# Minibinder substitutions against a DUF5655 domain

A tryptophan lies on the strand surface of the target, a DUF5655 domain-containing protein from Micrococcaceae, flanked by other aromatic residues and by polar strands and loops. Variants of an 89-residue minibinder were compared at this site, each against the best design so far, called the baseline. All structures and binding effects are model predictions, not experimental findings.

Target: MSWTVDRFFAGSPEALEVYREVSRIASSFGNVEERASKSQVSFRRRRGFAFLWRPGAYVRSEVPVVLSLALPYEAASPRFKQIAHPSPGMWMHHLEITDAGQVDATVAAWMRQAFDFAA

Starting binder: MIDVEALKEKLRELGISNVKIVSQEGDRVYATLEVDEDDPDSAPRLLERDRKTIRIDGTDYRLKVIPSPFEDEDGDFYIVALIIVERIR

Backbone model:
């Protein structure tokens, strides 16, 4: 059974709107492949650099969506819910997003850095 | 510095086996365990261990279990249980 973006975000118009803005920004970088699965929607070039997923599937949360960004450093910002170091040389930054307006220029800049890291 | 083999044994006692230790940074260890996407209870079962306390060599540690995207060496994407073991202070 294949997954689509619409299926992944079913039941959450808020999460779908966040996806649309993230997708618009990622597409502007060029050469980005989107991939939907049961667990996430990922944006990739040589490898994945940005990931959208629903925290409510895993923990008690009313947050519609998390944007996770793979960066080669630990970014200094209070906006990240969690920054983890799941592999050498990569820090996964989890940004909780409740509406598309929160996908702003600062987020776009972080997305660009993640995209560049994935070259 | 946490004794990795003692940690793995404590995790096994909690029903967490086959973890992959990713890194150790002082009193903090990062480990991952794949979430079975075909079993709807896989993630809830692992996440029940969040905030558990374990004792290793007389020191208390807190488990934090967080869902996280992960890309493997073949470029495939998964949500894993990221397990963070931190000294309680």
């Amino acid at each position: 059974m294949s997954w689509t973006v619409d299926r992944f975000f079913a039941g959450s118009p808020e999460a779908l709107e966040v996806y649309r803005e993230v997708s618009r920004i990622a597409s502007s970088f060029g050469n980005v492949e989107e991939r939907a699965s049961k667990s996430q929607v990922s944006f990739r070039r040589r490898r994945g650099f940005a990931f959208l997923w629903r925290p409510g599937a895993y923990v008690r949360s009313e947050v519609p969506v998390v944007l996770s960004l793979a960066l080669p450093y630990e970014a200094a910002s209070p906006r990240f819910k969690q920054i983890a170091h799941p592999s050498p040389g990569m820090w996964m930054h989890h940004l909780e997003i409740t509406d598309a307006g929160q996908v702003d220029a600062t987020v776009a800049a972080w997305m660009r850095q993640a995209f560049d890291f994935a070259a | 510095m946490i004794d990795v083999e003692a940690l793995k044994e404590k995790l096994r006692e909690l029903g967490i086996s086959n973890v992959k230790i990713v890194s150790q940074e002082g009193d903090r260890v990062y480990a991952t365990l794949e979430v079975d996407e075909d079993d709807p209870d896989s993630a809830p079962r692992l996440l029940e261990r969040d905030r558990k306390t374990i004792r290793i060599d007389g020191t208390d540690y807190r488990l934090k279990v967080i869902p996280s995207p992960f890309e493997d060496e073949d470029g495939d994407f998964y949500i894993v249980a990221l397990i963070i073991v931190e000294r309680i202070r």

## The first strand and the periphery

V22F/E25L/Y78W was a predicted loss for binding. In the baseline, binder V22 rested against target P86 and S87, E25 hydrogen-bonded to target H85, and the Y78 backbone bonded to target Q40. The larger rings may have crowded these sites, but the variant had no reliable pose to confirm this.

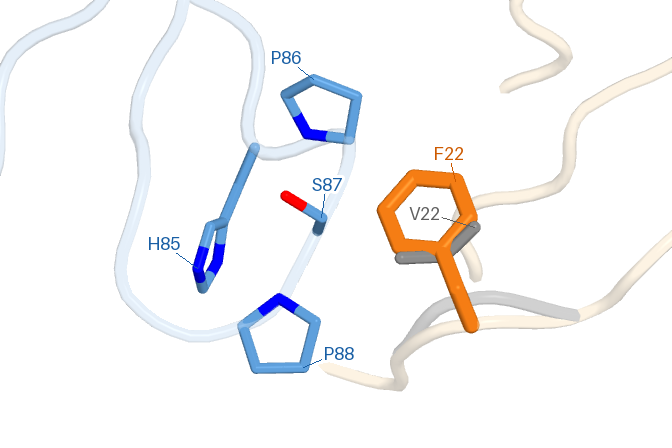
V22F beside target H85, P86, S87 and P88, with the old side chain gray, the new one orange and target residues blue. In every panel, a dashed line is a polar contact in that particular model; some don't hold up in repeat predictions, and the text doesn't count them.

Modelled engagement of the target by V4K/K64R persisted essentially unchanged. Binder position 4, in the first helix, made no lasting contact, and either basic residue at 64 only grazed target Q82.

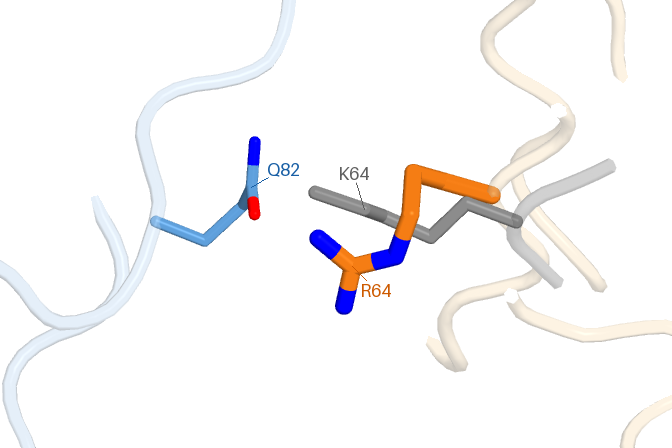
K64R near target Q82.

## The central strands

The complex bearing S23A/K64E/I79K was predicted to be looser than the baseline. Binder S23 and K64 had been marginal, whereas I79, on the fifth strand, lay against target S39, W53 and Y58. Burying a charge beside those rings could explain the result, although no dependable pose emerged.

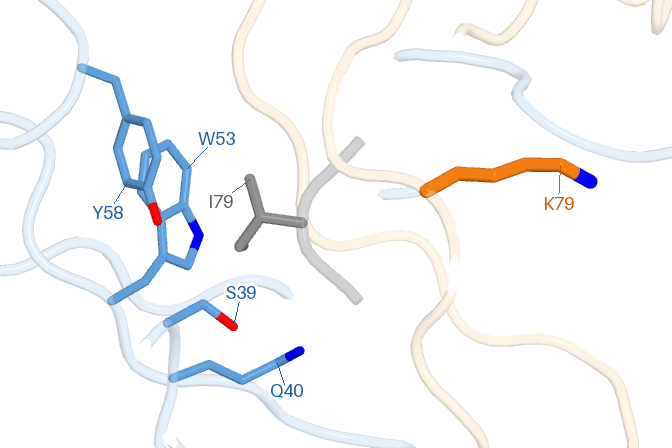
I79K overlaid on the earlier pose, with target S39, Q40, W53 and Y58.

The predicted effect of E71K/F77L was weaker binding, and its pose was unresolved. Binder E71 had touched target R47 and hydrogen-bonded to the G48 backbone, while F77 covered target R35, Q40, S42, R44 and F51. Lysine plausibly suited this arginine-rich region poorly, but the two substitutions were not separated.

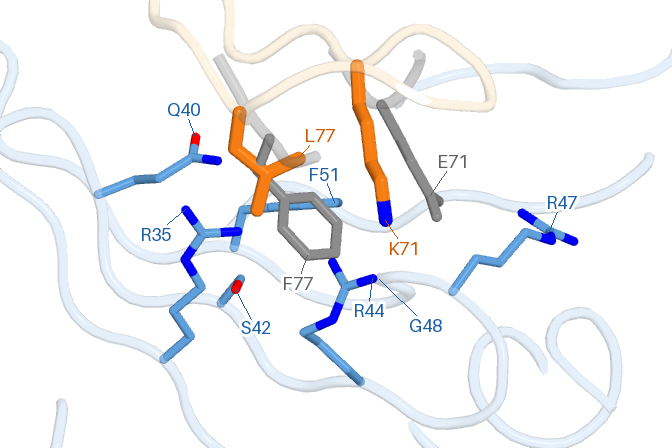
F77L and E71K among target R35, Q40, S42, R44, R47, G48 and F51.

E25D/D38E/P67V was predicted to be binding-neutral. Binder D25 lost the bond to target H85, and V67 kept target W53 but gave up Y58 and V59. The longer E38 formed a salt bridge with target K38, so gains and losses may have cancelled.

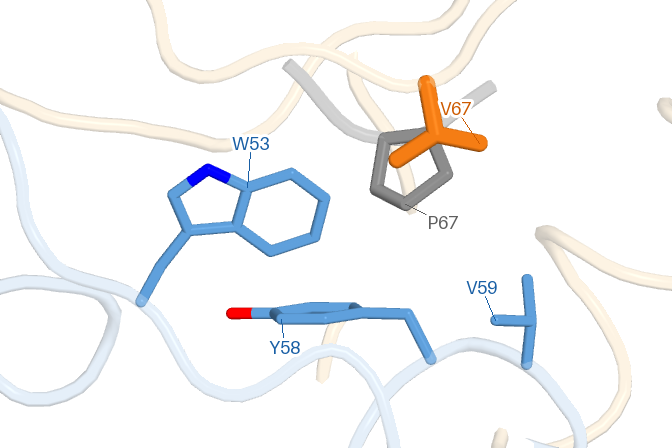
P67V beside target W53, Y58 and V59.

Predicted engagement by I66L/P69W waned. On the binder's fourth strand, I66 had contacted target Q82, and P69 had nestled among target F51, W53, S68 and M92. Tryptophan may have been a poor fit where a compact ring had sat, though the variant could not be placed with confidence.

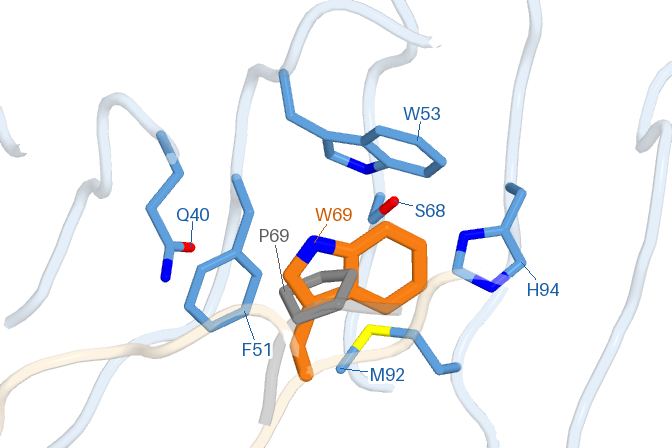
P69W overlaid on the earlier pose, with target Q40, F51, W53, S68, M92 and H94.

## Second-strand, helical and central positions

The complex bearing E25D/Y30R/I66V was expected to be looser than the baseline and had no settled pose. Binder Y30, on the second strand, had lain against target A84 and H85. Because E25D had appeared in a neutral variant, suspicion fell on replacing this ring with a charge, or on shortening I66 beside target Q82.

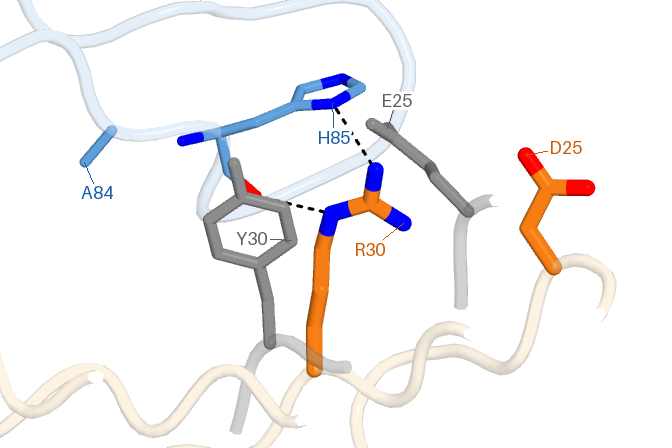
Y30R and E25D near target A84 and H85.

The computed effect of R12E/R49E was neither stronger nor weaker binding. Both positions lay in binder helices without persistent target contact, which probably explained why reversing their charges mattered little.

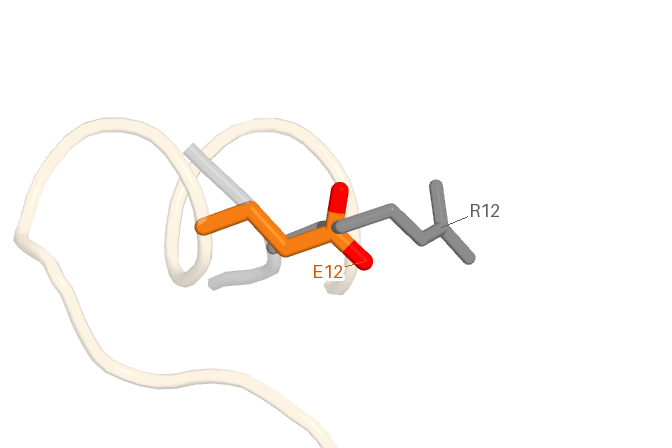
R12E, with no target residue close enough to be drawn.

S68A/I79L was a predicted loss for binding. Binder S68 had only brushed target M92 and H94, while I79 met target S39, W53 and Y58. Leucine kept the hydrophobicity but removed the β-branching that favors strands, so shape may have mattered. No trustworthy pose was available to test this.

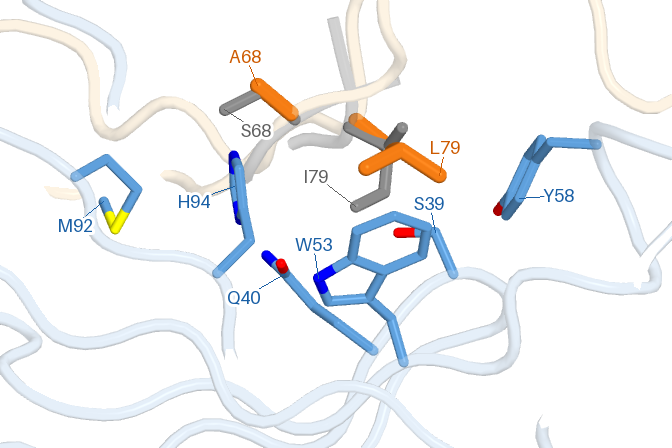
I79L and S68A with target S39, Q40, W53, Y58, M92 and H94.

## The flanks of the site

Predicted engagement by E25L/P40L/F77L intensified greatly, and this variant became the baseline. Binder L25 exchanged the hydrogen bond to target H85 for nonpolar contact with target W91. L77 left target R35, R44 and F51, settled against S37, Q40 and S42, and made a backbone bond to S39. L40, in a binder loop, had no steady contact.

The leucines at 25 and 77 may have fitted their surfaces better, but neither was isolated. Each had appeared in a variant predicted to be weaker, suggesting that the accompanying substitutions had caused those earlier losses.

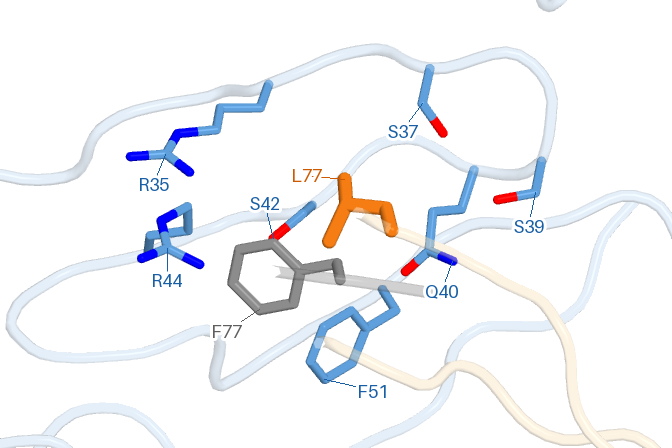
F77L among target R35, S37, S39, Q40, S42, R44 and F51.

## The aromatic patch and its polar border

The complex bearing P69M/E71Q/Y78T was predicted to be far looser than the new baseline, with no credible pose. Binder P69 had contacted target F51, W53 and S68, E71 had by now formed a salt bridge with target R44, and Y78 bonded through its backbone to target Q40. Neutral glutamine could not preserve the ion pair, and flexible methionine may have fitted less well than proline.

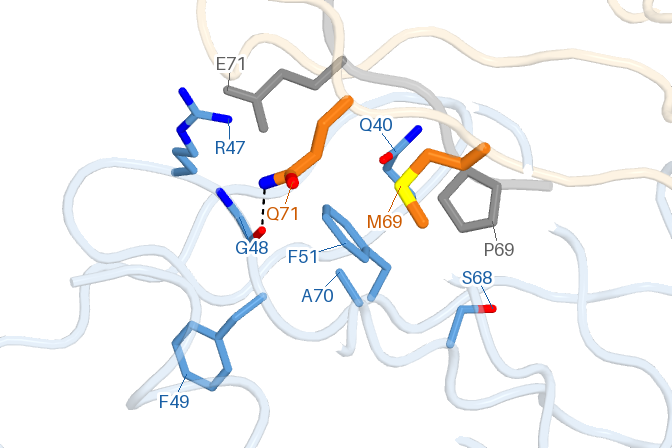
P69M and E71Q with target Q40, R47, G48, F49, F51, S68 and A70.

The modelled effect of L47K/G75Y/Y78L was much weaker binding. Binder L47, in the second helix, had rested on target Y58 and V59, whereas K47 only skimmed V59. Y75 made no stable contact, and L78 lost the backbone bond to target Q40. The pose shifted, drawing binder P69 off target F51 and S68, which suggested that changes at the border had disturbed the center.

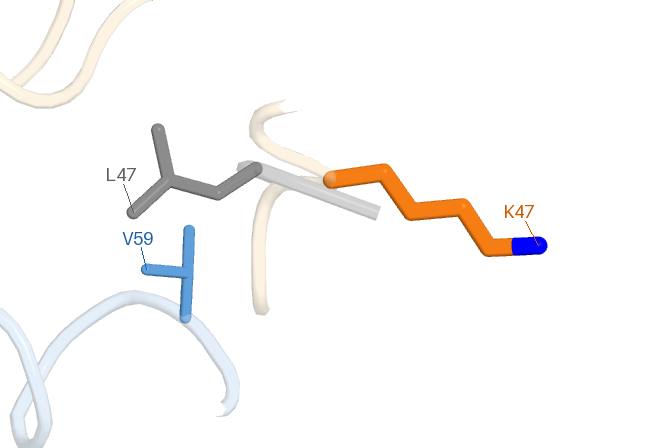
L47K near target V59, with the old binder overlaid on the new pose.

P69L/E71Q/I79L was a large predicted loss for binding. It altered two binder residues that met target W53 and removed the charge paired with target R44. The pose was uncertain, and the loss could not be assigned to one substitution.

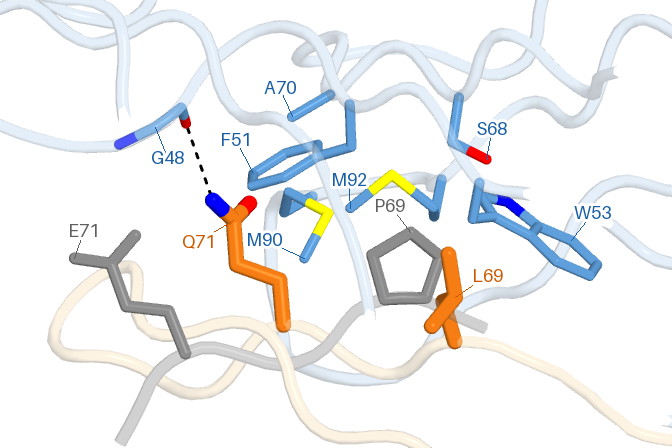
P69L and E71Q with target G48, F51, W53, S68, A70, M90 and M92.

Modelled engagement by S68A/L77D waned. Binder D77 gained a salt bridge with target R35 and a hydrogen bond to Q40, but gave up leucine's contacts with S37, S39 and S42. The binder's Y78 backbone bond to target Q40 also disappeared, while position 68 remained marginal. The new polar contacts may not have repaid the lost packing and the cost of desolvating aspartate.

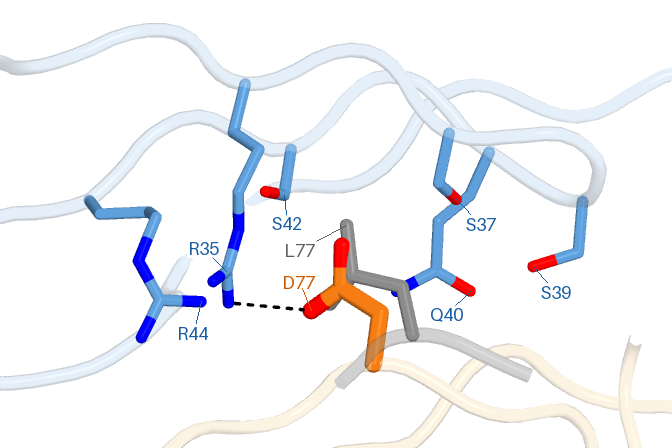
L77D among target R35, S37, S39, Q40, S42 and R44.

The complex bearing R28K/P67N/P69A was expected to be far looser than the baseline and adopted a different pose. Binder K28 lacked arginine's salt bridge with target E74. N67 kept target W53 and the backbone bond to H94 and added one to Q82, but A69 moved from target F51, W53 and S68 to P86. The prolines may have helped hold the strand in position over the aromatic patch.

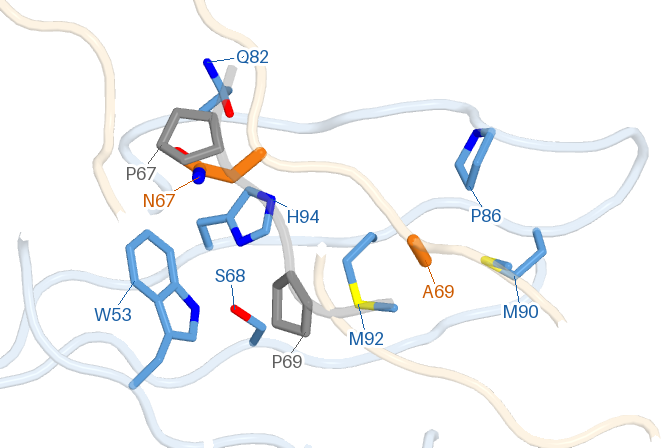
P67N and P69A with target W53, S68, Q82, P86, M90, M92 and H94.

The predicted effect of E71L/L77F/I84V was much weaker binding, without a well-defined pose. Binder L71 could not pair with target R44, phenylalanine returned where L77 had met target S37, Q40 and S42, and I84 had scarcely reached target I83. The starting design had accommodated F77, making the lost glutamate a plausible contributor.

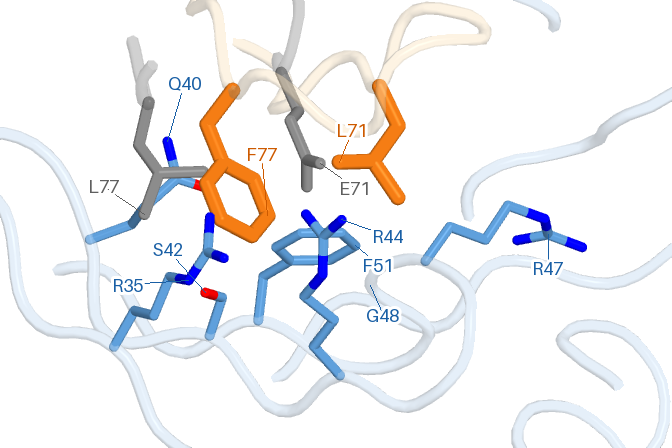
L77F and E71L among target R35, Q40, S42, R44, R47, G48 and F51.

## The second strand and the loop into the second helix

Y30F/E37D was a large predicted gain for binding and was carried forward as the baseline. Binder Y30 had contacted only target H85, whereas F30 reached A84, H85 and W91. Binder I84 also gained contact with target A84. Removing the hydroxyl may have let the ring sit closer to this largely nonpolar surface. Neither acid at binder position 37 made steady contact, though an indirect contribution was not excluded.

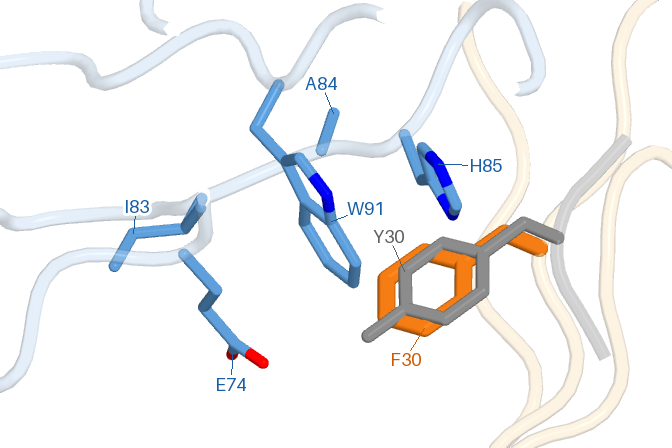
Y30F beside target E74, I83, A84, H85 and W91.

Predicted engagement by D41R/P44L/R51I waned sharply. Binder D41 had formed a salt bridge with target K38, which R41 could not make and might repel. L44 reached target Y58, but binder L47 lost that contact, and position 51 stayed off the interface. The new hydrophobic contact apparently did not compensate.

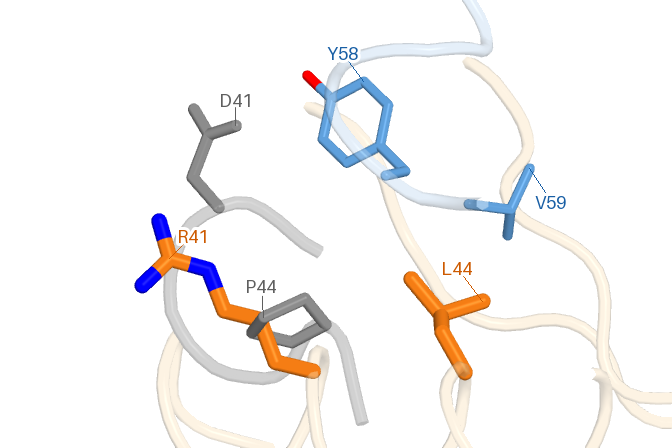
D41R and P44L near target Y58 and V59, with the old binder overlaid on the new pose.

## The resulting interface

The best design carried E25L/Y30F/E37D/P40L/F77L. It was predicted to bind far better than the starting binder, with a confidently modelled interface.

Final binder: MIDVEALKEKLRELGISNVKIVSQLGDRVFATLEVDDDDLDSAPRLLERDRKTIRIDGTDYRLKVIPSPFEDEDGDLYIVALIIVERIR

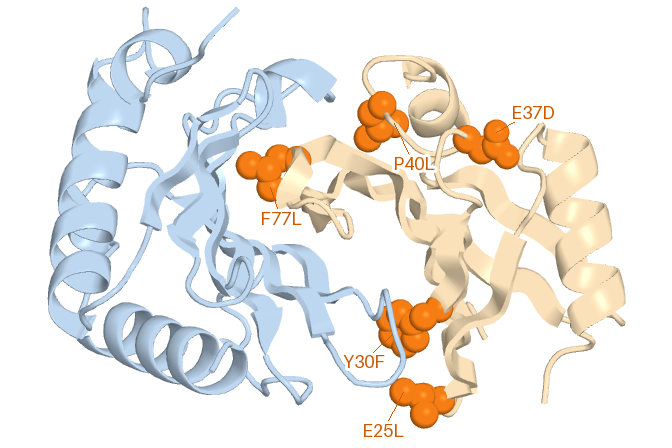
The final complex, with the target pale blue, the binder pale orange and side chains that differ from the start as orange spheres.

Because substitutions were made in groups, preferences at individual positions remained inferences. At the center, the predictions favored compact, rigid hydrophobic residues: binder P69 against target F51, W53, S68 and M92, and I79 against target W53 and Y58. Every variant that replaced either was predicted to be weaker. Binder P67 and L47 added packing on target Y58, although valine at 67 appeared tolerable.

On one flank, the predictions favored nonpolar binder residues, with L25 and F30 on target W91 and V22 and L82 along the A84–P88 stretch. On the other, they favored leucine at binder position 77, with the Y78 backbone bonded to target Q40. Around the rim, they favored complementary charges: binder E71 with target R44, D41 with K38, and R28 with E74.

The predictions argued against removing those charges, placing charged residues at binder positions 30, 47, 77 or 79, and trading established packing for a new contact.